Editing a nanobody against a Legionella coiled-coil protein

The starting design is a nanobody that lies across the helices of a coiled-coil protein from Legionella, using its three CDR loops and part of its framework.

Target: MKSRQERHDFFSAAIKTTSESVIDKKVQLISNAINRTQYEINTIQENIDKSEIGIKLLQLFDQIQVDEHALKLAIEEKKEGLQALAQELINMHKKEYKILEEKLTRLDQQLNESKQLLSELNQQLKELLQSSVSIKPL

Starting nanobody: QVQLQESGGGLVQPGGSLRLSCAASGFTSDNYLLSWVRQAPGEGREWVSLISVATGRAYYADSVKGRFTIARDNVKNTLYLLMDSLKSDDTAVYYCARGNRETWEKSWGQGTQVTVSS

Folding the sequences together gives this model.
């Protein structure tokens, strides 16, 4: 028959092993979520970069300046057909600018939300690992 | 009318760093498109960096990603471009640009010369 100390040691080891198994599963789940979140961040960043939205916004802003100048000249020269055309181009390019700006804003918001989630997951992992060290009695 | 004044340019060796500043009277926070553009001798203007008005997020041309940083100080109404790991290809006049999103007016500074020479 095992001594009282040996039964105590066995019980303590079983509790420690069970606690470590639960912590290991939580670490795995959080690590997987971190990886998925990082993949999403990379994907959104690539969509922003590939679409070249920043460059397109600058080009559209410059084009609107050209259109406004053309309208001014058409008014000064009293060319009503050119006035109507220039105004139509201004309206079209401003609409396109707003559409692209809204798309960029949406992508930025999605990216910021994913980065915030990643930060929260990393903090949860840090706290879990610190809790694991604290649970291990000397 | 808004007056923009760039500063901080100069002569620097390859691998060096510079900080460009763009001071403006009358910066207001959310109605402007803020950017840096550069022009090398004999070339057209090249977009360098942009701050998104809606989110404050920075965007960079591929040629400067990882080396340049754009920043805005809303308190001082100052736009910055921090340039690290400078190359001879970065030699240009750098302009700060401000676009008013409500009036669609665009303002430029007079530019600051950056020269990267071995």
């Amino acid at each position: 028959m095992k001594s009282r100390q040996e039964r105590h040691d066995f019980f303590s080891a079983a509790i420690k092993t069970t606690s470590e198994s639960v912590i290991d599963k939580k670490v795995q789940l959080i690590s997987n979520a971190i990886n998925r979140t990082q993949y999403e961040i990379n994907t959104i960043q690539e969509n922003i970069d590939k679409s070249e939205i920043g460059i397109k916004l600058l080009q559209l802003f410059d084009q609107i300046q050209v259109d406004e100048h053309a309208l001014k000249l058409a008014i000064e020269e009293k060319k009503e057909g050119l006035q109507a055309l220039a105004q139509e181009l201004i309206n079209m390019h401003k609409k396109e600018y707003k559409i692209l700006e809204e798309k960029l804003t949406r992508l930025d918001q999605q990216l910021n939300e994913s980065k915030q989630l990643l930060s929260e997951l990393n903090q949860q992992l840090k706290e879990l690992l610190q809790s694991s060290v604290s649970i291990k009695p000397l | 009318q808004v007056q923009l004044q760039e500063s901080g340019g100069g002569l620097v060796q390859p691998g060096g760093s510079l900080r460009l500043s763009c001071a403006a009277s009358g910066f207001t926070s959310d109605n402007y498109l803020l950017s840096w553009v550069r022009q090398a001798p004999g070339e057209g203007r090249e977009w360098v960096s942009l701050i998104s008005v809606a989110t404050g997020r920075a965007y960079y041309a591929d040629s400067v990603k990882g080396r340049f940083t754009i920043a805005r100080d809303n308190v001082k109404n100052t736009l910055y471009l921090l340039m690290d790991s400078l190359k001879s290809d970065d030699t240009a006049v750098y302009y700060c640009a401000r676009g008013n999103r409500e009036t669609w007016e665009k303002s430029w500074g007079q530019g600051t010369q950056v020269t990267v020479s071995s």

Numbering is sequential along each chain, not by an antibody scheme. The binder's L33, W47 and L50 cover target G54, I55 and L58, while its T55, R57 and Y59 gather around target D108. In CDR3, W104 rests against a patch including target F61 and Y97, and R101 and K106 pair with target E101 and D62. All structures here are predictions, and all outcomes are computed from them rather than measured. Each design is compared with the reference, the best design so far.

Problem 1. How does W104L, in CDR3, compare with the start?

Solution. It ranks worse. Tryptophan contacts target F61, I64, K94 and Y97, a spread that leucine is probably too small to cover. The variant cannot be placed reliably.

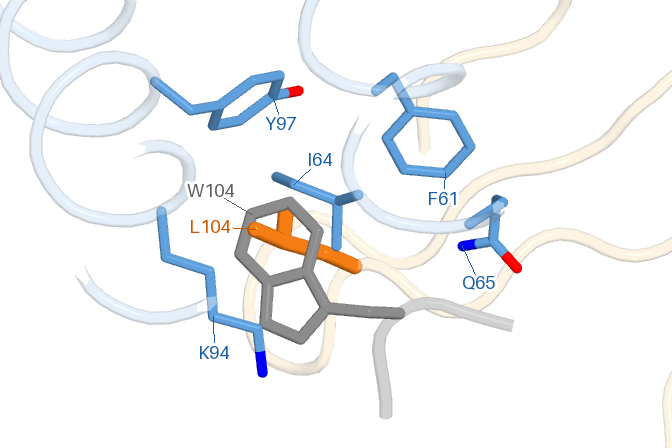
W104L beside target F61, I64, K94 and Y97, with the old side chain gray, the new one orange and target residues blue. In every panel, a dashed line is a polar contact in that particular model; the description keeps to bonds found in a majority of the models.

Problem 2. What does S52I do in CDR2?

Solution. Predicted affinity increases, and S52I enters the reference. Serine has no steady contact, whereas isoleucine grazes target L57 and L104. A nonpolar side chain plausibly suits these leucines, although the contact is light.

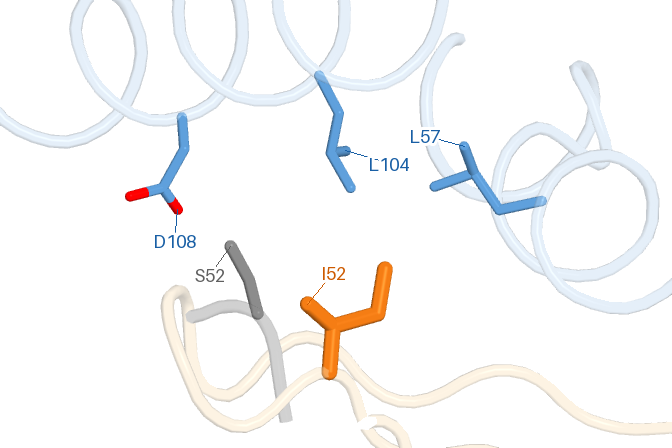
S52I near target L57, L104 and D108.

Problem 3. Does L33I, in CDR1, change the ranking?

Solution. It is predicted to be tolerated, without gain, so L33 stays. In the reference, leucine meets target F61 and Y97. Isoleucine keeps Y97 and trades F61 for L57 and L58, apparently an even exchange of hydrophobic contacts.

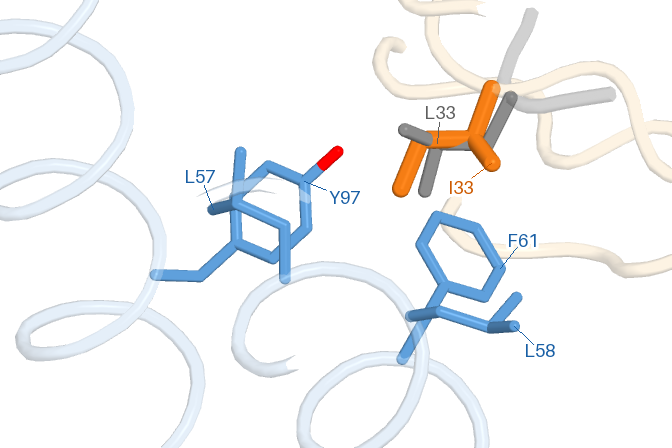
L33I among target L57, L58, F61 and Y97.

Problem 4. How does the aromatic swap W104Y fare?

Solution. It underperforms in silico, and its placement is uncertain. Tyrosine's single ring may not reproduce the fit of the broader indole against target F61, I64, K94 and Y97.

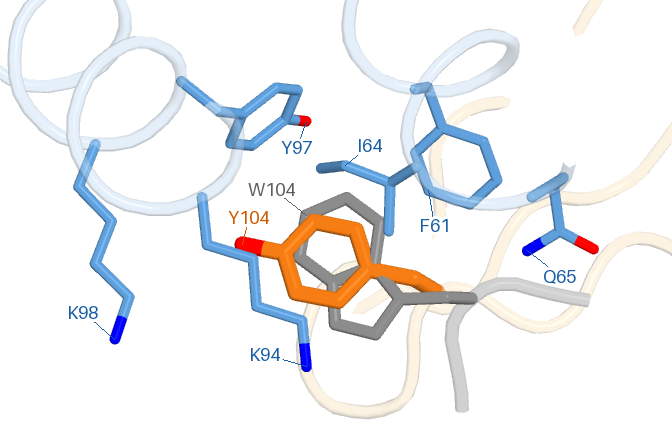
W104Y with target F61, I64, K94 and Y97.

Problem 5. What follows from K106Y in CDR3?

Solution. The edit is computed to be unfavorable. Lysine forms a salt bridge with target D62, which neutral tyrosine cannot do. The prediction is too uncertain to show what the ring touches instead.

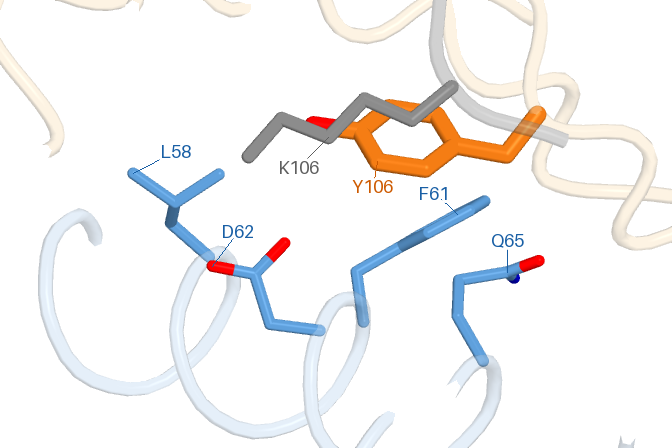
K106Y near target L58, F61, D62 and Q65.

Problem 6. How does K106M rank?

Solution. It ranks worse, with no dependable binding geometry. Methionine is long and flexible like lysine but uncharged, suggesting that shape alone does not suffice opposite target D62.

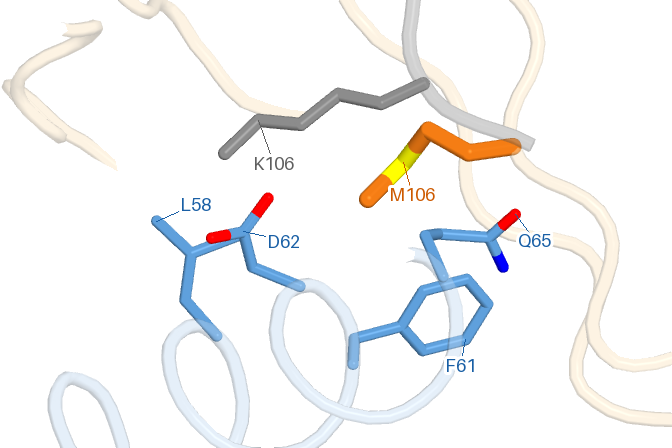
K106M beside target F61, D62 and Q65.

Problem 7. What is the effect of R101Y in CDR3?

Solution. Predicted affinity decreases. Arginine lies against target Y97 and forms a salt bridge with E101. Tyrosine changes both charge and shape, and without a trustworthy pose this design cannot separate the two.

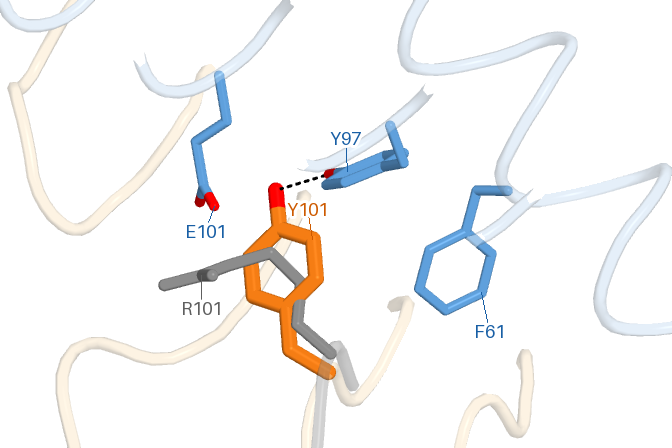
R101Y with target F61, Y97 and E101.

Problem 8. How does the design respond to E105L in CDR3?

Solution. It ranks far worse, and its position on the target becomes doubtful. Glutamate only brushes target F61, so the contacts do not explain so large a loss.

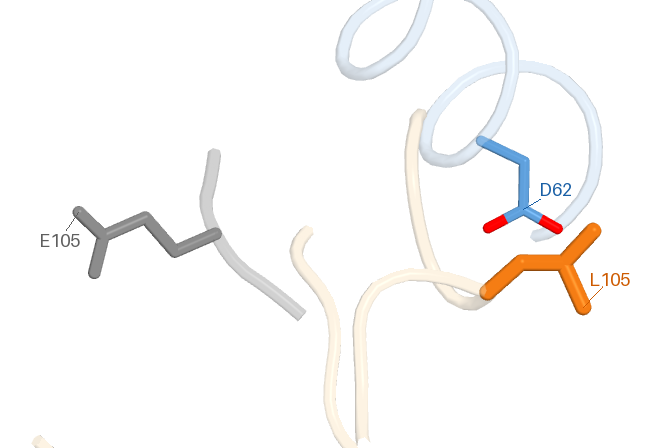
E105L near target D62, with the variant laid onto the earlier design's pose.

Problem 9. What happens with K106G?

Solution. The edit is predicted to be damaging, and no reliable pose emerges. Glycine removes the side chain that pairs with target D62 and may also loosen the loop.

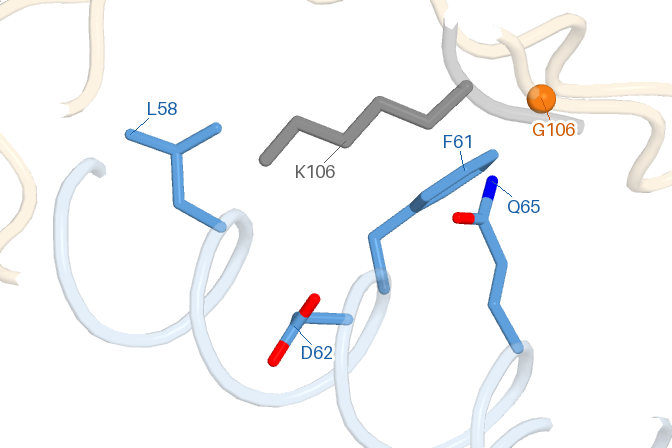
K106G near target F61, D62 and Q65.

Problem 10. Where does W104V rank?

Solution. It ranks far worse than the reference. Short, branched valine probably cannot reach from target F61 and I64 across to K94 and Y97 as tryptophan does, though its own contacts remain unresolved.

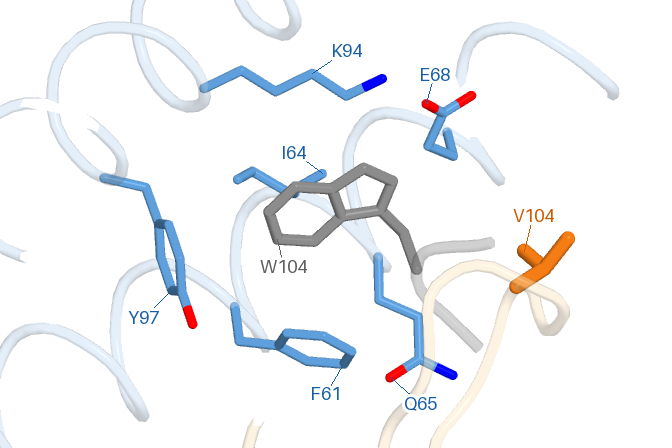
W104V laid onto the earlier design's pose, beside target F61, I64, K94 and Y97.

Problem 11. How does R101I compare?

Solution. It ranks about the same, and the reference keeps arginine. Isoleucine stays against target Y97 but loses the salt bridge to E101. That bridge therefore seems dispensable, and tyrosine's earlier loss may reflect shape more than charge.

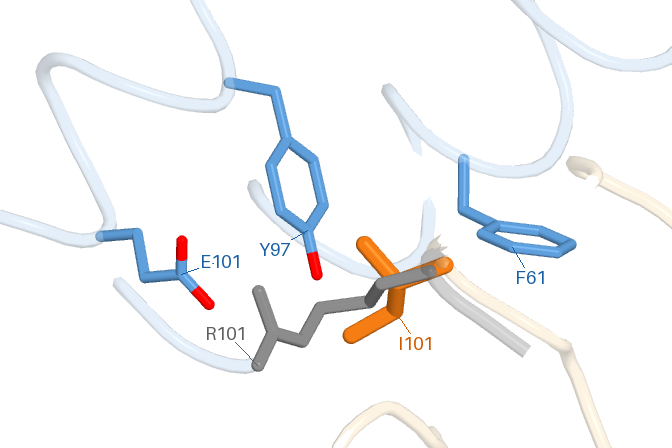
R101I with target F61, Y97 and E101.

Problem 12. What does W104M do?

Solution. Predicted affinity decreases sharply, and the model cannot place the binder with confidence. Methionine is hydrophobic, but the patch around target F61 and Y97 appears to need tryptophan's broad, rigid face.

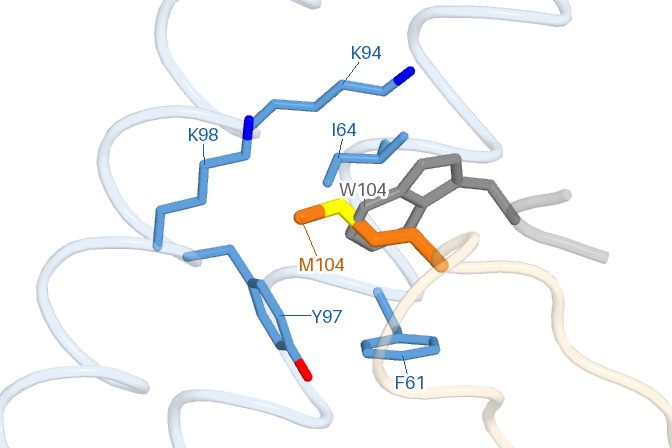
W104M among target F61, I64, K94 and Y97.

Problem 13. How does K106T fare?

Solution. It underperforms in silico, leaving the pose unsettled. Threonine is polar but short and neutral, so it is probably a poor substitute for lysine opposite target D62.

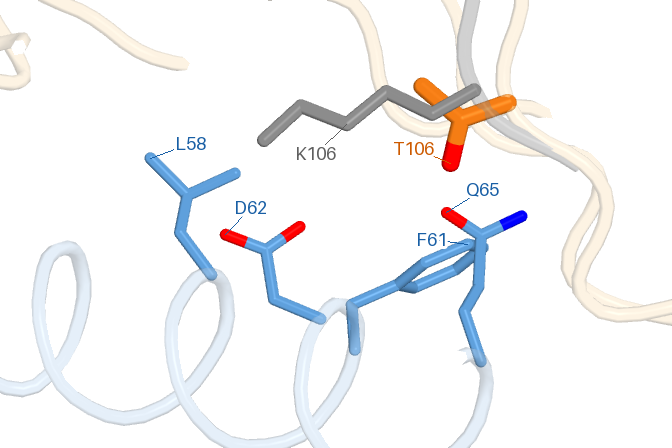
K106T beside target F61, D62 and Q65.

Problem 14. What comes of the charge reversal E105K?

Solution. It is predicted to be advantageous and joins S52I in the reference. Lysine skims target F61, as glutamate does, and also Q65. Elsewhere, binder L50, T55 and Y59 gain contacts with target L58, L104 and E52, respectively. A positive charge may suit the neighborhood of target D62, although no new salt bridge appears. The leucine variant suggests that simply removing the acid is not enough.

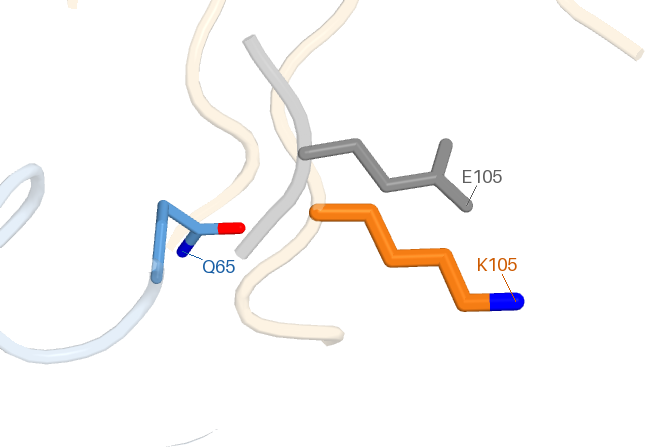
E105K beside target Q65.

Problem 15. How does G99N, in CDR3, affect the design?

Solution. The design ranks better and becomes the reference. Glycine hardly reaches target F61, while asparagine sits against the ring, perhaps filling a gap. Binder L50 also gains target I55, and R101 gains target K98. Binder L33 and T55 lose target Y97 and L104, respectively, so the benefit may not be purely local.

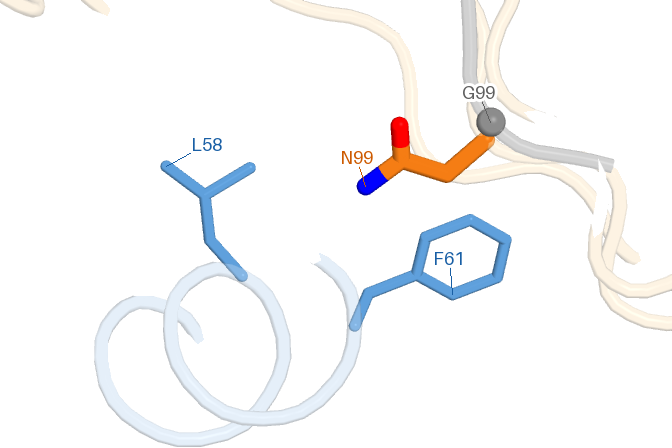
G99N near target L58 and F61.

Problem 16. What is the result of R57F in CDR2?

Solution. It outperforms the reference in silico and is carried forward. Arginine touches target I48 and forms a salt bridge with D108. Phenylalanine gives up the bridge but lies against I48, L104, D108 and L111, and covering this largely nonpolar surface probably outweighs the lost charge pair. Binder I52 also settles onto target L104, and Y59 gains a hydrogen bond to the backbone of target I48.

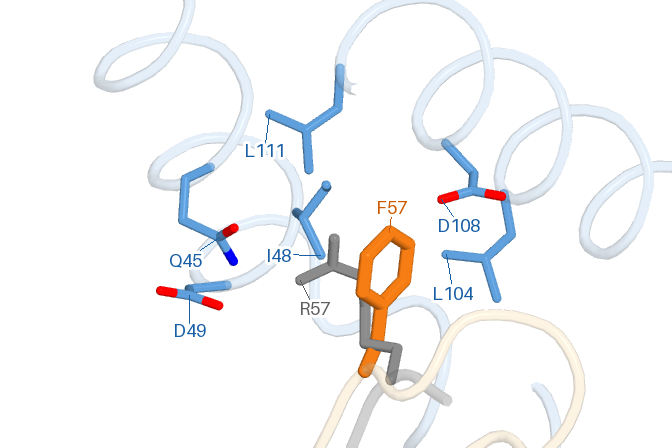
R57F among target I48, L104, D108 and L111.

Problem 17. How does K106R compare with the reference?

Solution. It is computed to be unfavorable, so lysine stays. Arginine preserves the salt bridge with target D62 and adds contact with F61, but binder Y59 loses its hydrogen bond to the backbone of target I48. The bulkier group may shift the binder, which would mean this position depends on fit as well as charge.

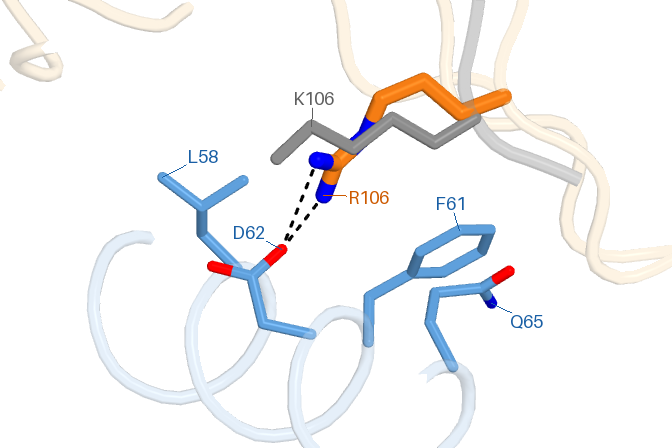
K106R near target L58, F61, D62 and Q65.

The best design overall is S52I+R57F+G99N+E105K. It ranks far better than the start, and its interface is predicted with confidence.

Final nanobody: QVQLQESGGGLVQPGGSLRLSCAASGFTSDNYLLSWVRQAPGEGREWVSLIIVATGFAYYADSVKGRFTIARDNVKNTLYLLMDSLKSDDTAVYYCARNNRETWKKSWGQGTQVTVSS

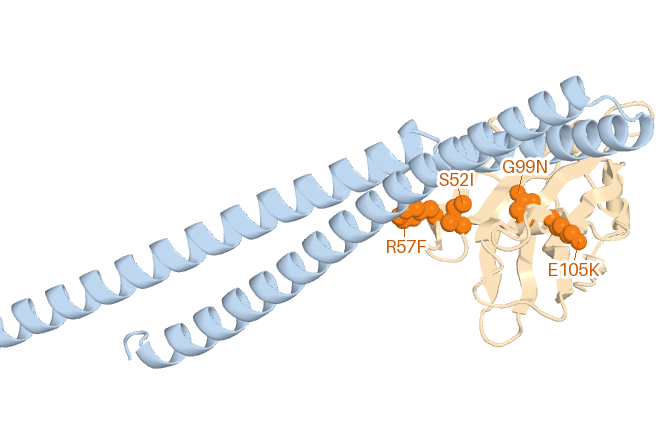
The whole final complex, with the target pale blue, the binder pale orange and side chains that differ from the start as orange spheres.

The predictions favor a binder that covers the nonpolar faces of this target's helices. In CDR2, that means isoleucine at 52 against target L104 and phenylalanine at 57 across target I48, L104 and L111. Binder L33, W47, L50 and Y59 cover the stretch around target G54 to L58, though only position 33 is varied, and it accepts isoleucine too.

In CDR3, they favor tryptophan at 104 against target F61, I64, K94 and Y97, lysine at 106 opposite target D62, asparagine at 99 against target F61, and lysine at 105. Position 101 can meet target Y97 with either arginine or isoleucine. The edits they count against are smaller side chains at 104, leucine at 105, tyrosine at 101, and every replacement tried at 106, even the one that keeps its charge.